A tyrosine near the C-terminus of the target, a DUF3088 family protein from Alphaproteobacteria, marks the site where a 74-residue helical minibinder sits. A histidine, a glutamate and several polar loop residues lie around it. All structures and binding effects described here are computed, and none is measured.

Target sequence: MLETGQDILFLLTGAWGDGEGGPWLCADCCTMEGAIKVNPHWAEAVTLVRVDYARPRAEIVALLDADHQNAPTLILSPDTVAHIEPEAVVNGRRIYTDPKAICRQLAACYTGAQPK

Starting binder: DLFEYYFLRAVEIYRGALRSPEDLRRFYEAFREEFRRDEFFPRHPGSEEAEEAFRRVARRAIRRVAAARRALAQ

Folding the sequences together gives this model.
Amino acid sequence: MLETGQDILFLLTGAWGDGEGGPWLCADCCTMEGAIKVNPHWAEAVTLVRVDYARPRAEIVALLDADHQNAPTLILSPDTVAHIEPEAVVNGRRIYTDPKAICRQLAACYTGAQPK
Amino acid sequence: DLFEYYFLRAVEIYRGALRSPEDLRRFYEAFREEFRRDEFFPRHPGSEEAEEAFRRVARRAIRRVAAARRALAQ
């Protein structure tokens, strides 16, 4: 069960293929992985959940809904101050999907290097 | 002692974010205050619950360092 006291960051893991070919990767998730390499403490400050490409992404859908299961997705815990305006509120939860917004929010909350 | 053990662990996790003596001092002060407030630590050292409390205390401390940095940037 995911901890509700921490922010949760969902990332796609690995590569996938489909009827249009492959292998593919999630560029935005790679951006987040690189940002975490620069800011390793972010991996302790939030709960990281790496999920497979295939839909439904059950862990995301359980928290949000089927229309909001993209990755990367940062979901704020209820007591986290949003320093960057959230993209949406889904199922009562504030979310971001843009890697730059995610990095800026994490840097504001937990310190760290953020994109310009 | 118990405080020192947990504080040194927290510094190890967040040391990349604590880039100056002032950051470390702020983190120490914040961690000490949050550690004292969290009554769970004294009752259950070494338990899974204590590890959860540790992560919570350390997270609260780094949030306070971040807040101080933002205040100084204004």

At the start, binder helix 1 rests Ile13, Tyr14 and Ala17 against the target's His41 and Glu44. Helix 3 presents Arg59, Ile62 and Arg63 to target Tyr110. Each step makes two replacements in the template, the best binder so far.

Step 1 changes alanine 17 to glutamine and isoleucine 62 to phenylalanine. The alanine touches target His41, and the isoleucine lies against target Tyr110 and Thr111. Predicted binding is reduced. No reliable pose emerges, possibly because one of the larger side chains crowds the interface.

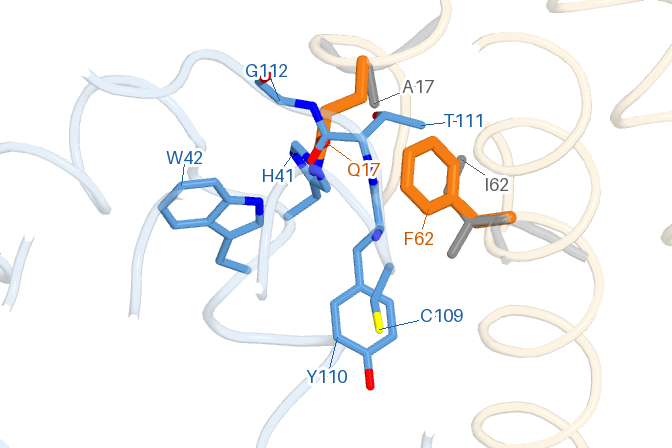
Alanine 17 to glutamine and isoleucine 62 to phenylalanine are overlaid on the template's pose, with old side chains gray, new ones orange, and target residues including His41 and Tyr110 blue. Each close-up shows one of several predicted models, with close polar atoms joined by dashes; only those that persist from model to model count as bonds in the text.

Step 2 tries arginine 63 to leucine and alanine 66 to leucine. The arginine hydrogen-bonds to target Thr80 and Tyr110, while the alanine grazes target Ala108 through Thr111. The variant underperforms in silico and cannot be placed confidently. Lost hydrogen bonds or limited room at 66 could be responsible.

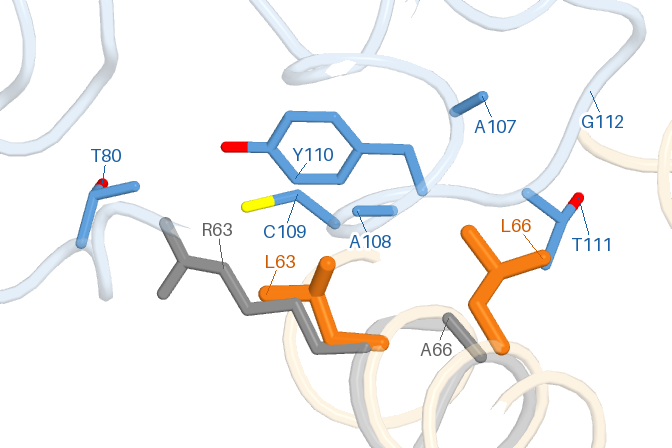
Arginine 63 to leucine and alanine 66 to leucine, overlaid near target Thr80, Ala108 and Tyr110.

Step 3 makes alanine 58 to phenylalanine and arginine 63 to glutamine, both in helix 3. The alanine has no steady partner, and the arginine bonds to target Thr80 and Tyr110. Predicted binding is greatly improved, and this becomes the template. Phe58 lies against target His41 and Glu44, while Gln63 still touches Tyr110 without the hydrogen bonds. Binder Tyr14 gains a hydrogen bond to target Thr111, and binder Arg55 bonds to the target backbone at Ala43 and Val46. The ring plausibly covers surface that alanine cannot reach, although the glutamine may also contribute.

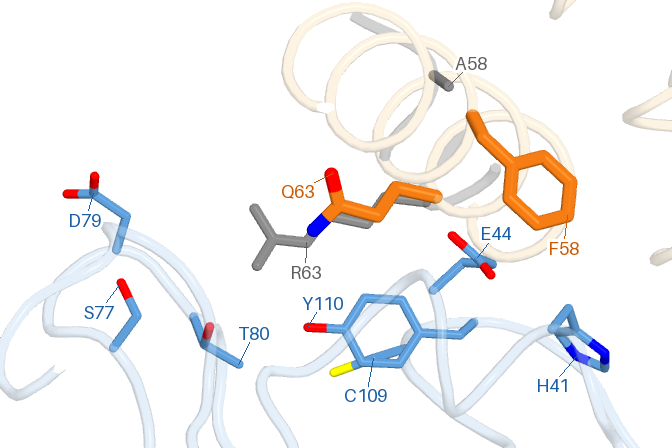
Alanine 58 to phenylalanine and arginine 63 to glutamine, with target His41, Glu44, Thr80 and Tyr110.

Step 4 pairs leucine 18 to serine, in a loop, with alanine 71 to glutamate, in helix 3. Neither original residue steadily touches the target. The variant is expected to be a much weaker binder, and its pose is uncertain. Contacts do not explain this, though the binder's own fold may suffer.

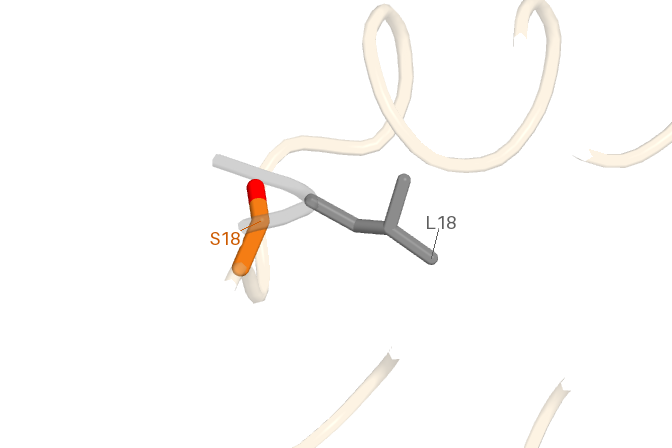
Leucine 18 to serine, with no target residue close enough to draw.

Step 5 changes phenylalanine 58 to serine and isoleucine 62 to threonine. The ring covers target His41 and Glu44, and the isoleucine meets Tyr110. Predicted binding is sharply reduced, with no dependable pose. Small hydroxyl-bearing side chains probably bury too little surface here.

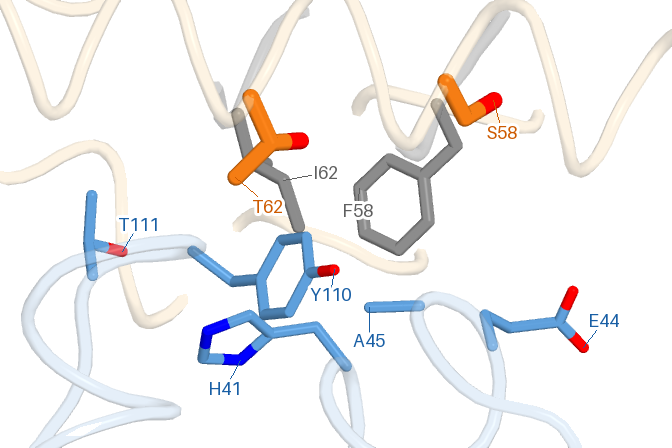
Phenylalanine 58 to serine and isoleucine 62 to threonine, beside target His41, Glu44 and Tyr110.

Step 6 takes binder histidine 44 to glutamate, in a loop, and arginine 56 to leucine, in helix 3. Both lack lasting target contacts. Predicted binding is essentially unchanged, so the template stays. The new residues also find no partner, which may explain the indifference.

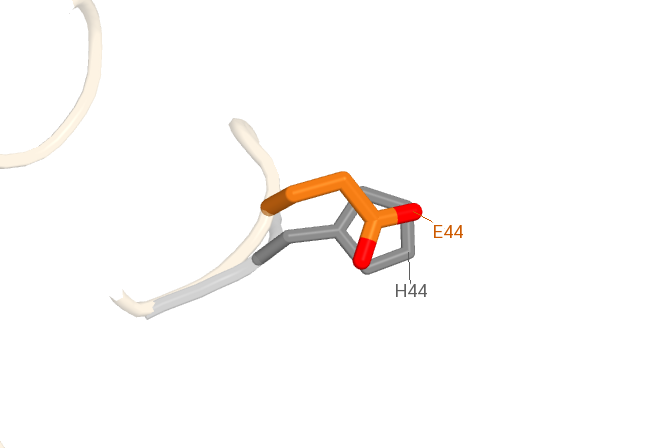
Binder histidine 44 to glutamate, with no target residue in drawing range.

Step 7 combines glutamate 52 to arginine with isoleucine 62 to leucine, in helix 3. The glutamate has no steady contact, and the isoleucine touches target Tyr110. The variant is predicted to bind more tightly and becomes the template. Leu62 reaches both His41 and Tyr110, while Arg52 stays free. Binder Arg55 gains a hydrogen bond to target Gln6, and binder Arg59 to target Thr80 and the Gly5 backbone. Leucine branches one carbon farther out than isoleucine, which may fit better, but the charge reversal at 52 could matter too.

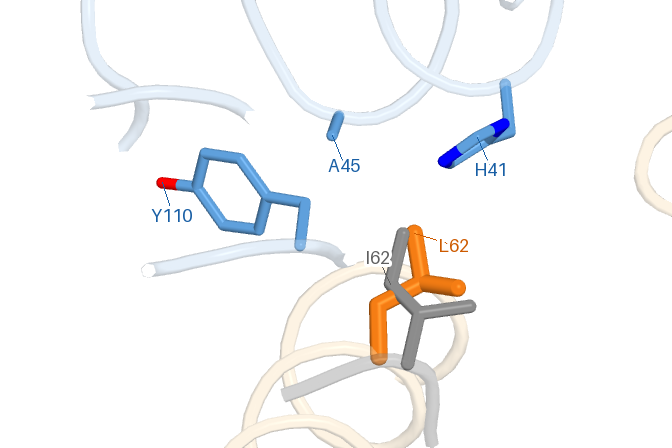
Isoleucine 62 to leucine, with target His41, Ala45 and Tyr110.

Step 8 tries tyrosine 14 to glutamine and phenylalanine 58 to lysine. Both rings touch target His41, the tyrosine also bonding to Thr111 and the phenylalanine meeting Glu44. The variant badly underperforms in silico and has no trustworthy pose. Flexible polar chains seem poor substitutes for flat rings, even though lysine could in principle pair with the glutamate.

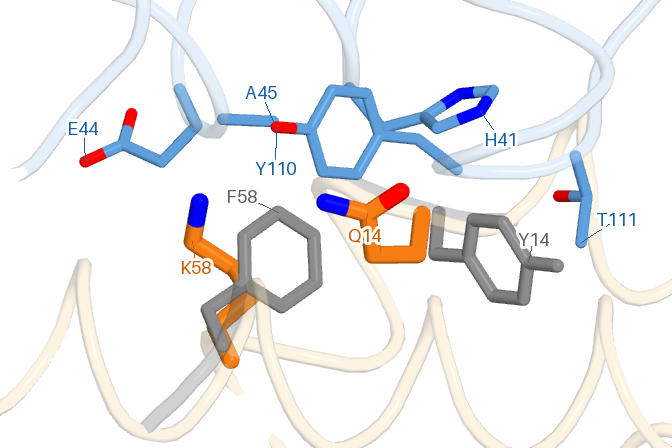
Tyrosine 14 to glutamine and phenylalanine 58 to lysine, overlaid near target His41, Glu44 and Thr111.

Step 9 makes phenylalanine 58 to asparagine and leucine 62 to tryptophan. Together the old residues cover target His41, Glu44 and Tyr110. Predicted binding is greatly reduced, and the placement is unresolved. Asparagine may leave a gap, while tryptophan may overfill the neighboring space.

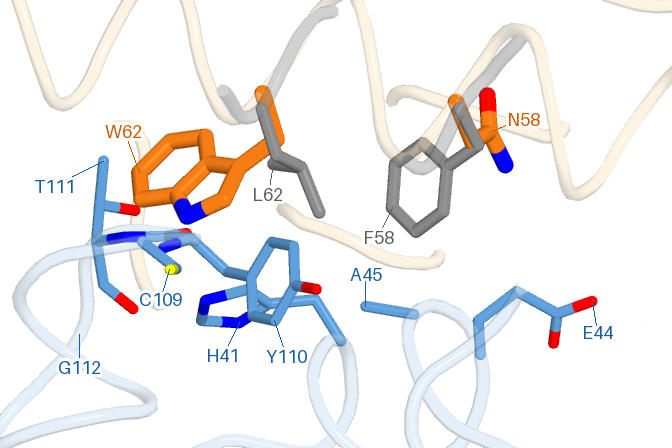
Phenylalanine 58 to asparagine and leucine 62 to tryptophan, overlaid near target His41, Glu44 and Tyr110.

Step 10 changes arginine 56 to leucine and arginine 69 to leucine, in helix 3. The first has no steady partner, and the second leans on target Thr111. The variant outperforms the template in silico and takes its place. Leu56 now touches target Gly5, and Leu69 only brushes Thr111. Binder Arg59 gains contact with target Gln6. Leucine may suit the exposed backbone of a glycine, but it makes no such contact in step 6, so any benefit seems to depend on context.

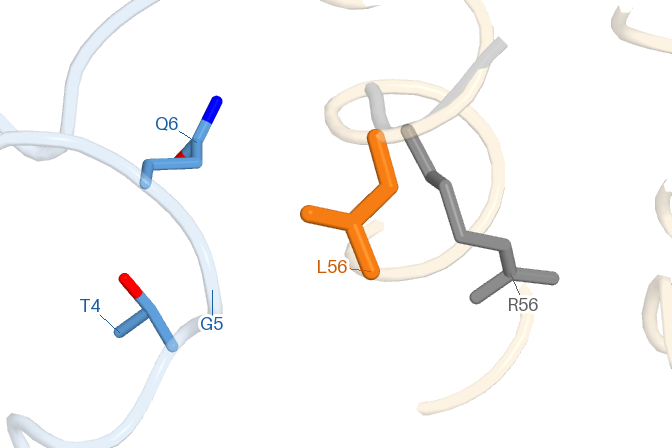
Arginine 56 to leucine, beside target Thr4, Gly5 and Gln6.

Step 11 pairs tyrosine 14 to asparagine with phenylalanine 58 to serine, replacing two rings that touch target His41. The result is predicted to bind far more weakly. Asn14 hardly reaches the histidine and lacks the bond to target Thr111, while Ser58 holds no contact. Both appear too short for this surface.

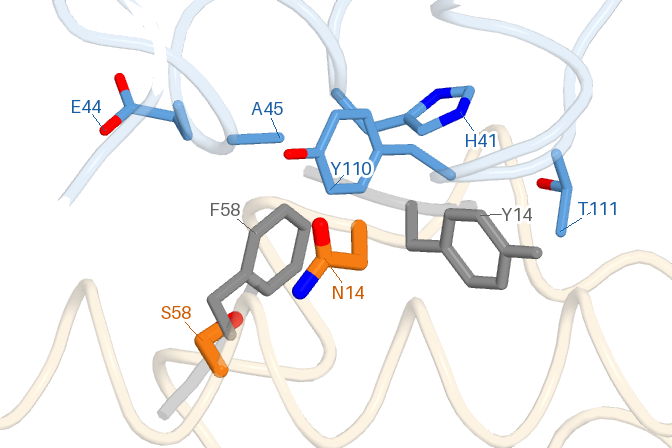
Tyrosine 14 to asparagine and phenylalanine 58 to serine, with target His41, Glu44 and Thr111.

Step 12 tries phenylalanine 58 to asparagine and arginine 59 to alanine. The ring sits on target His41 and Glu44. The arginine forms a salt bridge with target Asp79 and hydrogen bonds to Thr80, Tyr110 and the Gly5 backbone. Predicted binding is strongly reduced. Asn58 finds no partner, and Ala59 touches only target Ala45. A new salt bridge from binder Arg60 to Asp79 apparently cannot offset the lost packing and polar network.

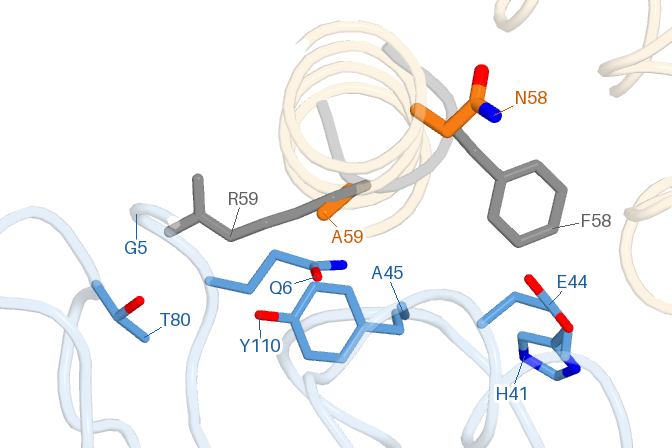
Phenylalanine 58 to asparagine and arginine 59 to alanine, with target Gly5, His41, Thr80 and Tyr110.

Step 13 makes alanine 67 to arginine and leucine 69 to arginine. The alanine has no steady contact, and the leucine skims target Thr111. Predicted binding is about the same, and the template is kept. Arg69 settles back onto Thr111 while Arg67 stays free, suggesting that this contact adds little.

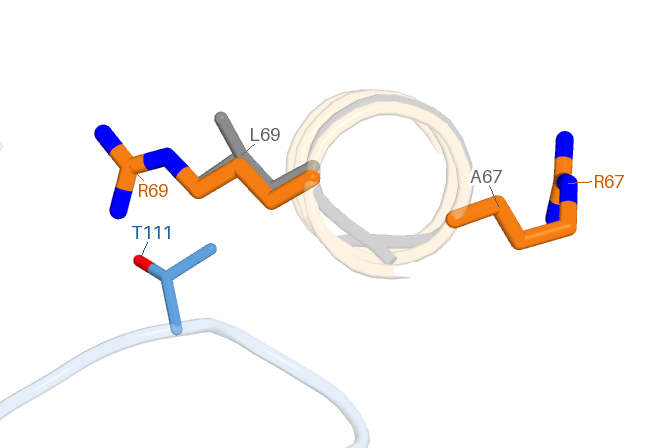
Alanine 67 to arginine and leucine 69 to arginine, with target Thr111.

Step 14 changes leucine 56 to alanine and phenylalanine 58 to alanine. The leucine touches target Gly5, and the ring touches His41 and Glu44. The variant is expected to be a far weaker binder. Neither alanine keeps a contact, the pose shifts, and the bonds from binder Tyr14 to target Thr111 and from binder Arg59 to target Asp79 disappear. The larger side chains may help hold these polar partners in register.

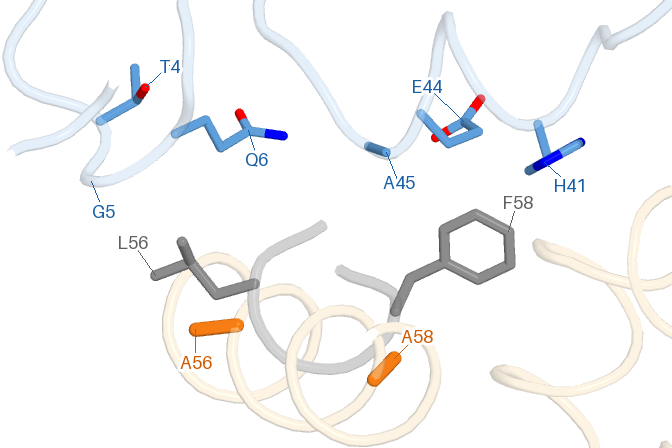
Leucine 56 to alanine and phenylalanine 58 to alanine, with target Gly5, His41 and Glu44.

Step 15 combines leucine 62 to phenylalanine with alanine 66 to leucine. The old leucine spans target His41 and Tyr110, and the alanine lightly meets Ala108 through Thr111. The variant underperforms heavily in silico, without a reliable pose. As in steps 1, 2 and 9, added bulk at these positions may keep helix 3 from seating.

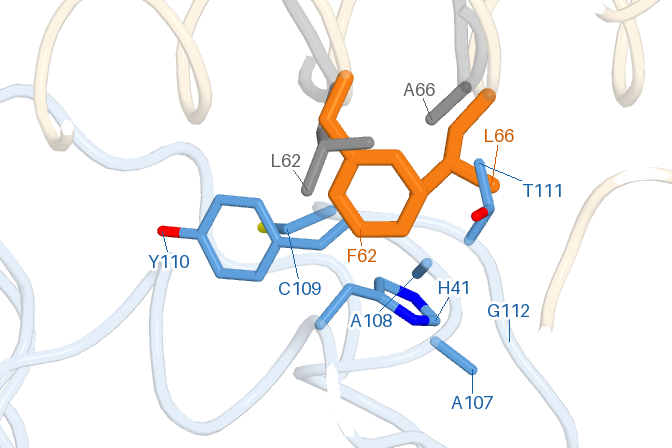
Leucine 62 to phenylalanine and alanine 66 to leucine, overlaid near target His41, Ala108 and Tyr110.

Step 16 takes leucine 62 to isoleucine and glutamine 63 to arginine, their starting identities. Both template residues touch target Tyr110, and the leucine also meets His41. Predicted binding is greatly reduced. Ile62 loses the histidine. Arg63 bonds to target Asp79, Thr80 and Tyr110, but binder Arg59 gives up Asp79 and Thr80, and binder Leu56 leaves target Gly5. The two arginines may compete for the same partners.

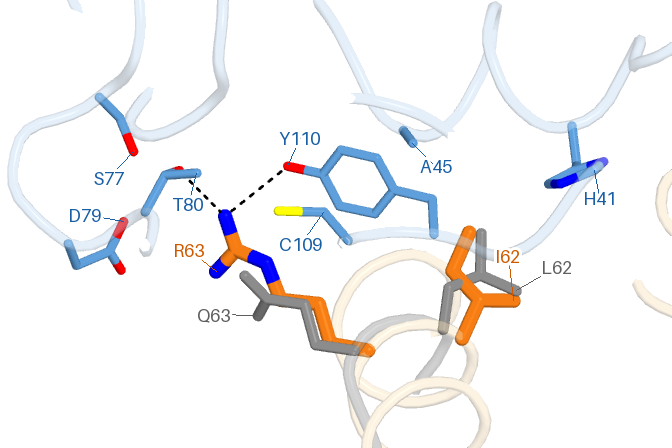
Leucine 62 to isoleucine and glutamine 63 to arginine, with target His41, Asp79, Thr80 and Tyr110.

Step 17 pairs glutamine 63 to arginine with arginine 70 to alanine. The glutamine touches target Tyr110, and the old arginine hydrogen-bonds to the target backbone at Ala108. The variant is predicted to bind more weakly. Arg63 again engages target Asp79, Thr80 and Tyr110, yet Ala70 has no partner and binder Leu56 again loses Gly5. These losses may outweigh the new bonds.

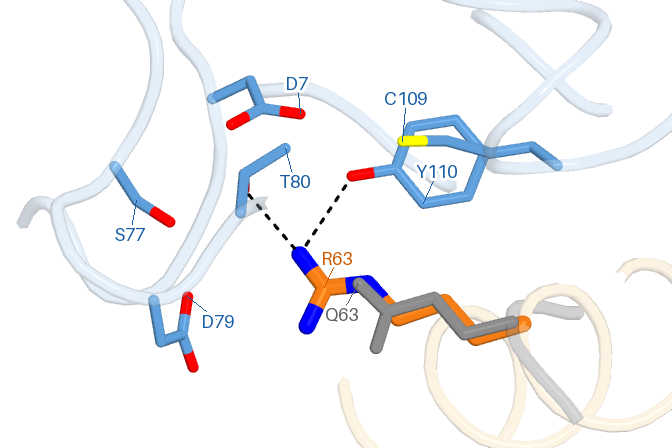
Glutamine 63 to arginine, with target Asp79, Thr80 and Tyr110.

Step 18 tries valine 65 to tyrosine and arginine 70 to serine. The valine rests on target Thr111, and the arginine bonds to the Ala108 backbone. Predicted binding is sharply reduced. Tyr65 keeps the threonine contact, but Ser70 holds none. The missing backbone bond is a plausible cause, though the tyrosine's bulk may add a cost.

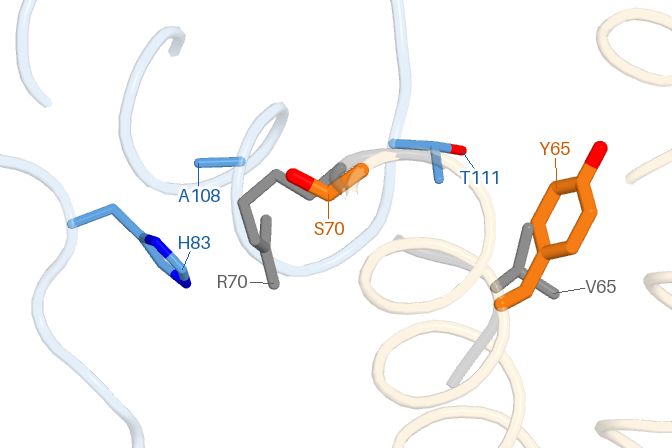
Valine 65 to tyrosine and arginine 70 to serine, with target His83, Ala108 and Thr111.

Step 19 changes arginine 55 to asparagine and arginine 59 to aspartate. The first lies along target Gln6 and Glu44, and the second bonds to Gly5, Asp79, Thr80 and Tyr110. The variant is expected to be a much weaker binder, and no convincing pose is found. Both replacements shorten the reach and remove positive charge, and the aspartate may repel target Asp79.

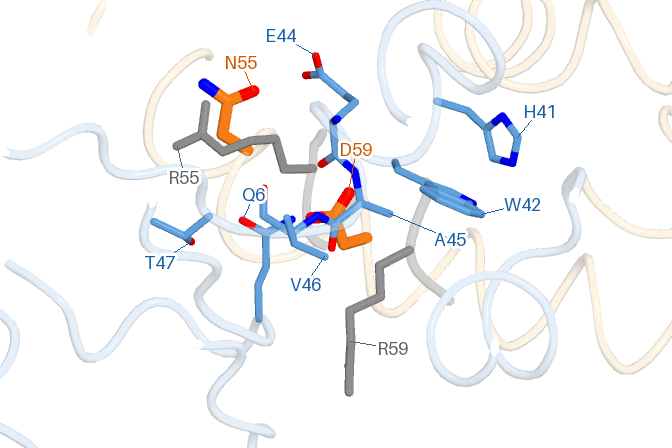
Arginine 55 to asparagine and arginine 59 to aspartate, overlaid near target Gln6, His41 and Glu44.

The best design is the template from step 10, which carries Arg52, Leu56, Phe58, Leu62, Gln63 and Leu69 as its replacements. It far outperforms the starting binder in silico, and its interface is confidently predicted.

Final binder: DLFEYYFLRAVEIYRGALRSPEDLRRFYEAFREEFRRDEFFPRHPGSEEAERAFRLVFRRALQRVAAALRALAQ

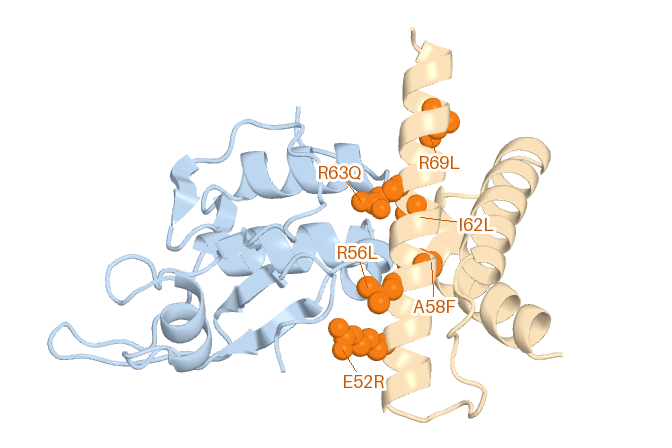
The final complex, with the target pale blue, the binder pale orange, and side chains that differ from the start as orange spheres.

The predictions favor a binder that surrounds target His41 with closely fitting aromatic and aliphatic side chains. Binder Phe58 and Ile13 cover His41 and Glu44, binder Tyr14 adds a ring and a hydrogen bond to target Thr111, and binder Leu62 bridges His41 and Tyr110. Beside this core, they favor long, positively charged binder residues: Arg59 for target Asp79, Thr80 and Tyr110, Arg55 along target Gln6 and Glu44, and Arg70 for the target backbone at Ala108. Binder Leu56, Gln63 and Val65 complete the rim against target Gly5, Tyr110 and Thr111, respectively.

Because the replacements come in pairs, preferences at single positions remain inferences. With that limit, the predictions argue against small or polar residues at binder position 58, losing the ring at 14, aromatic bulk at 62, enlarging Ala66, shortening Arg59 or Arg70, and placing an arginine at 63 where Arg59 already serves the same target residues.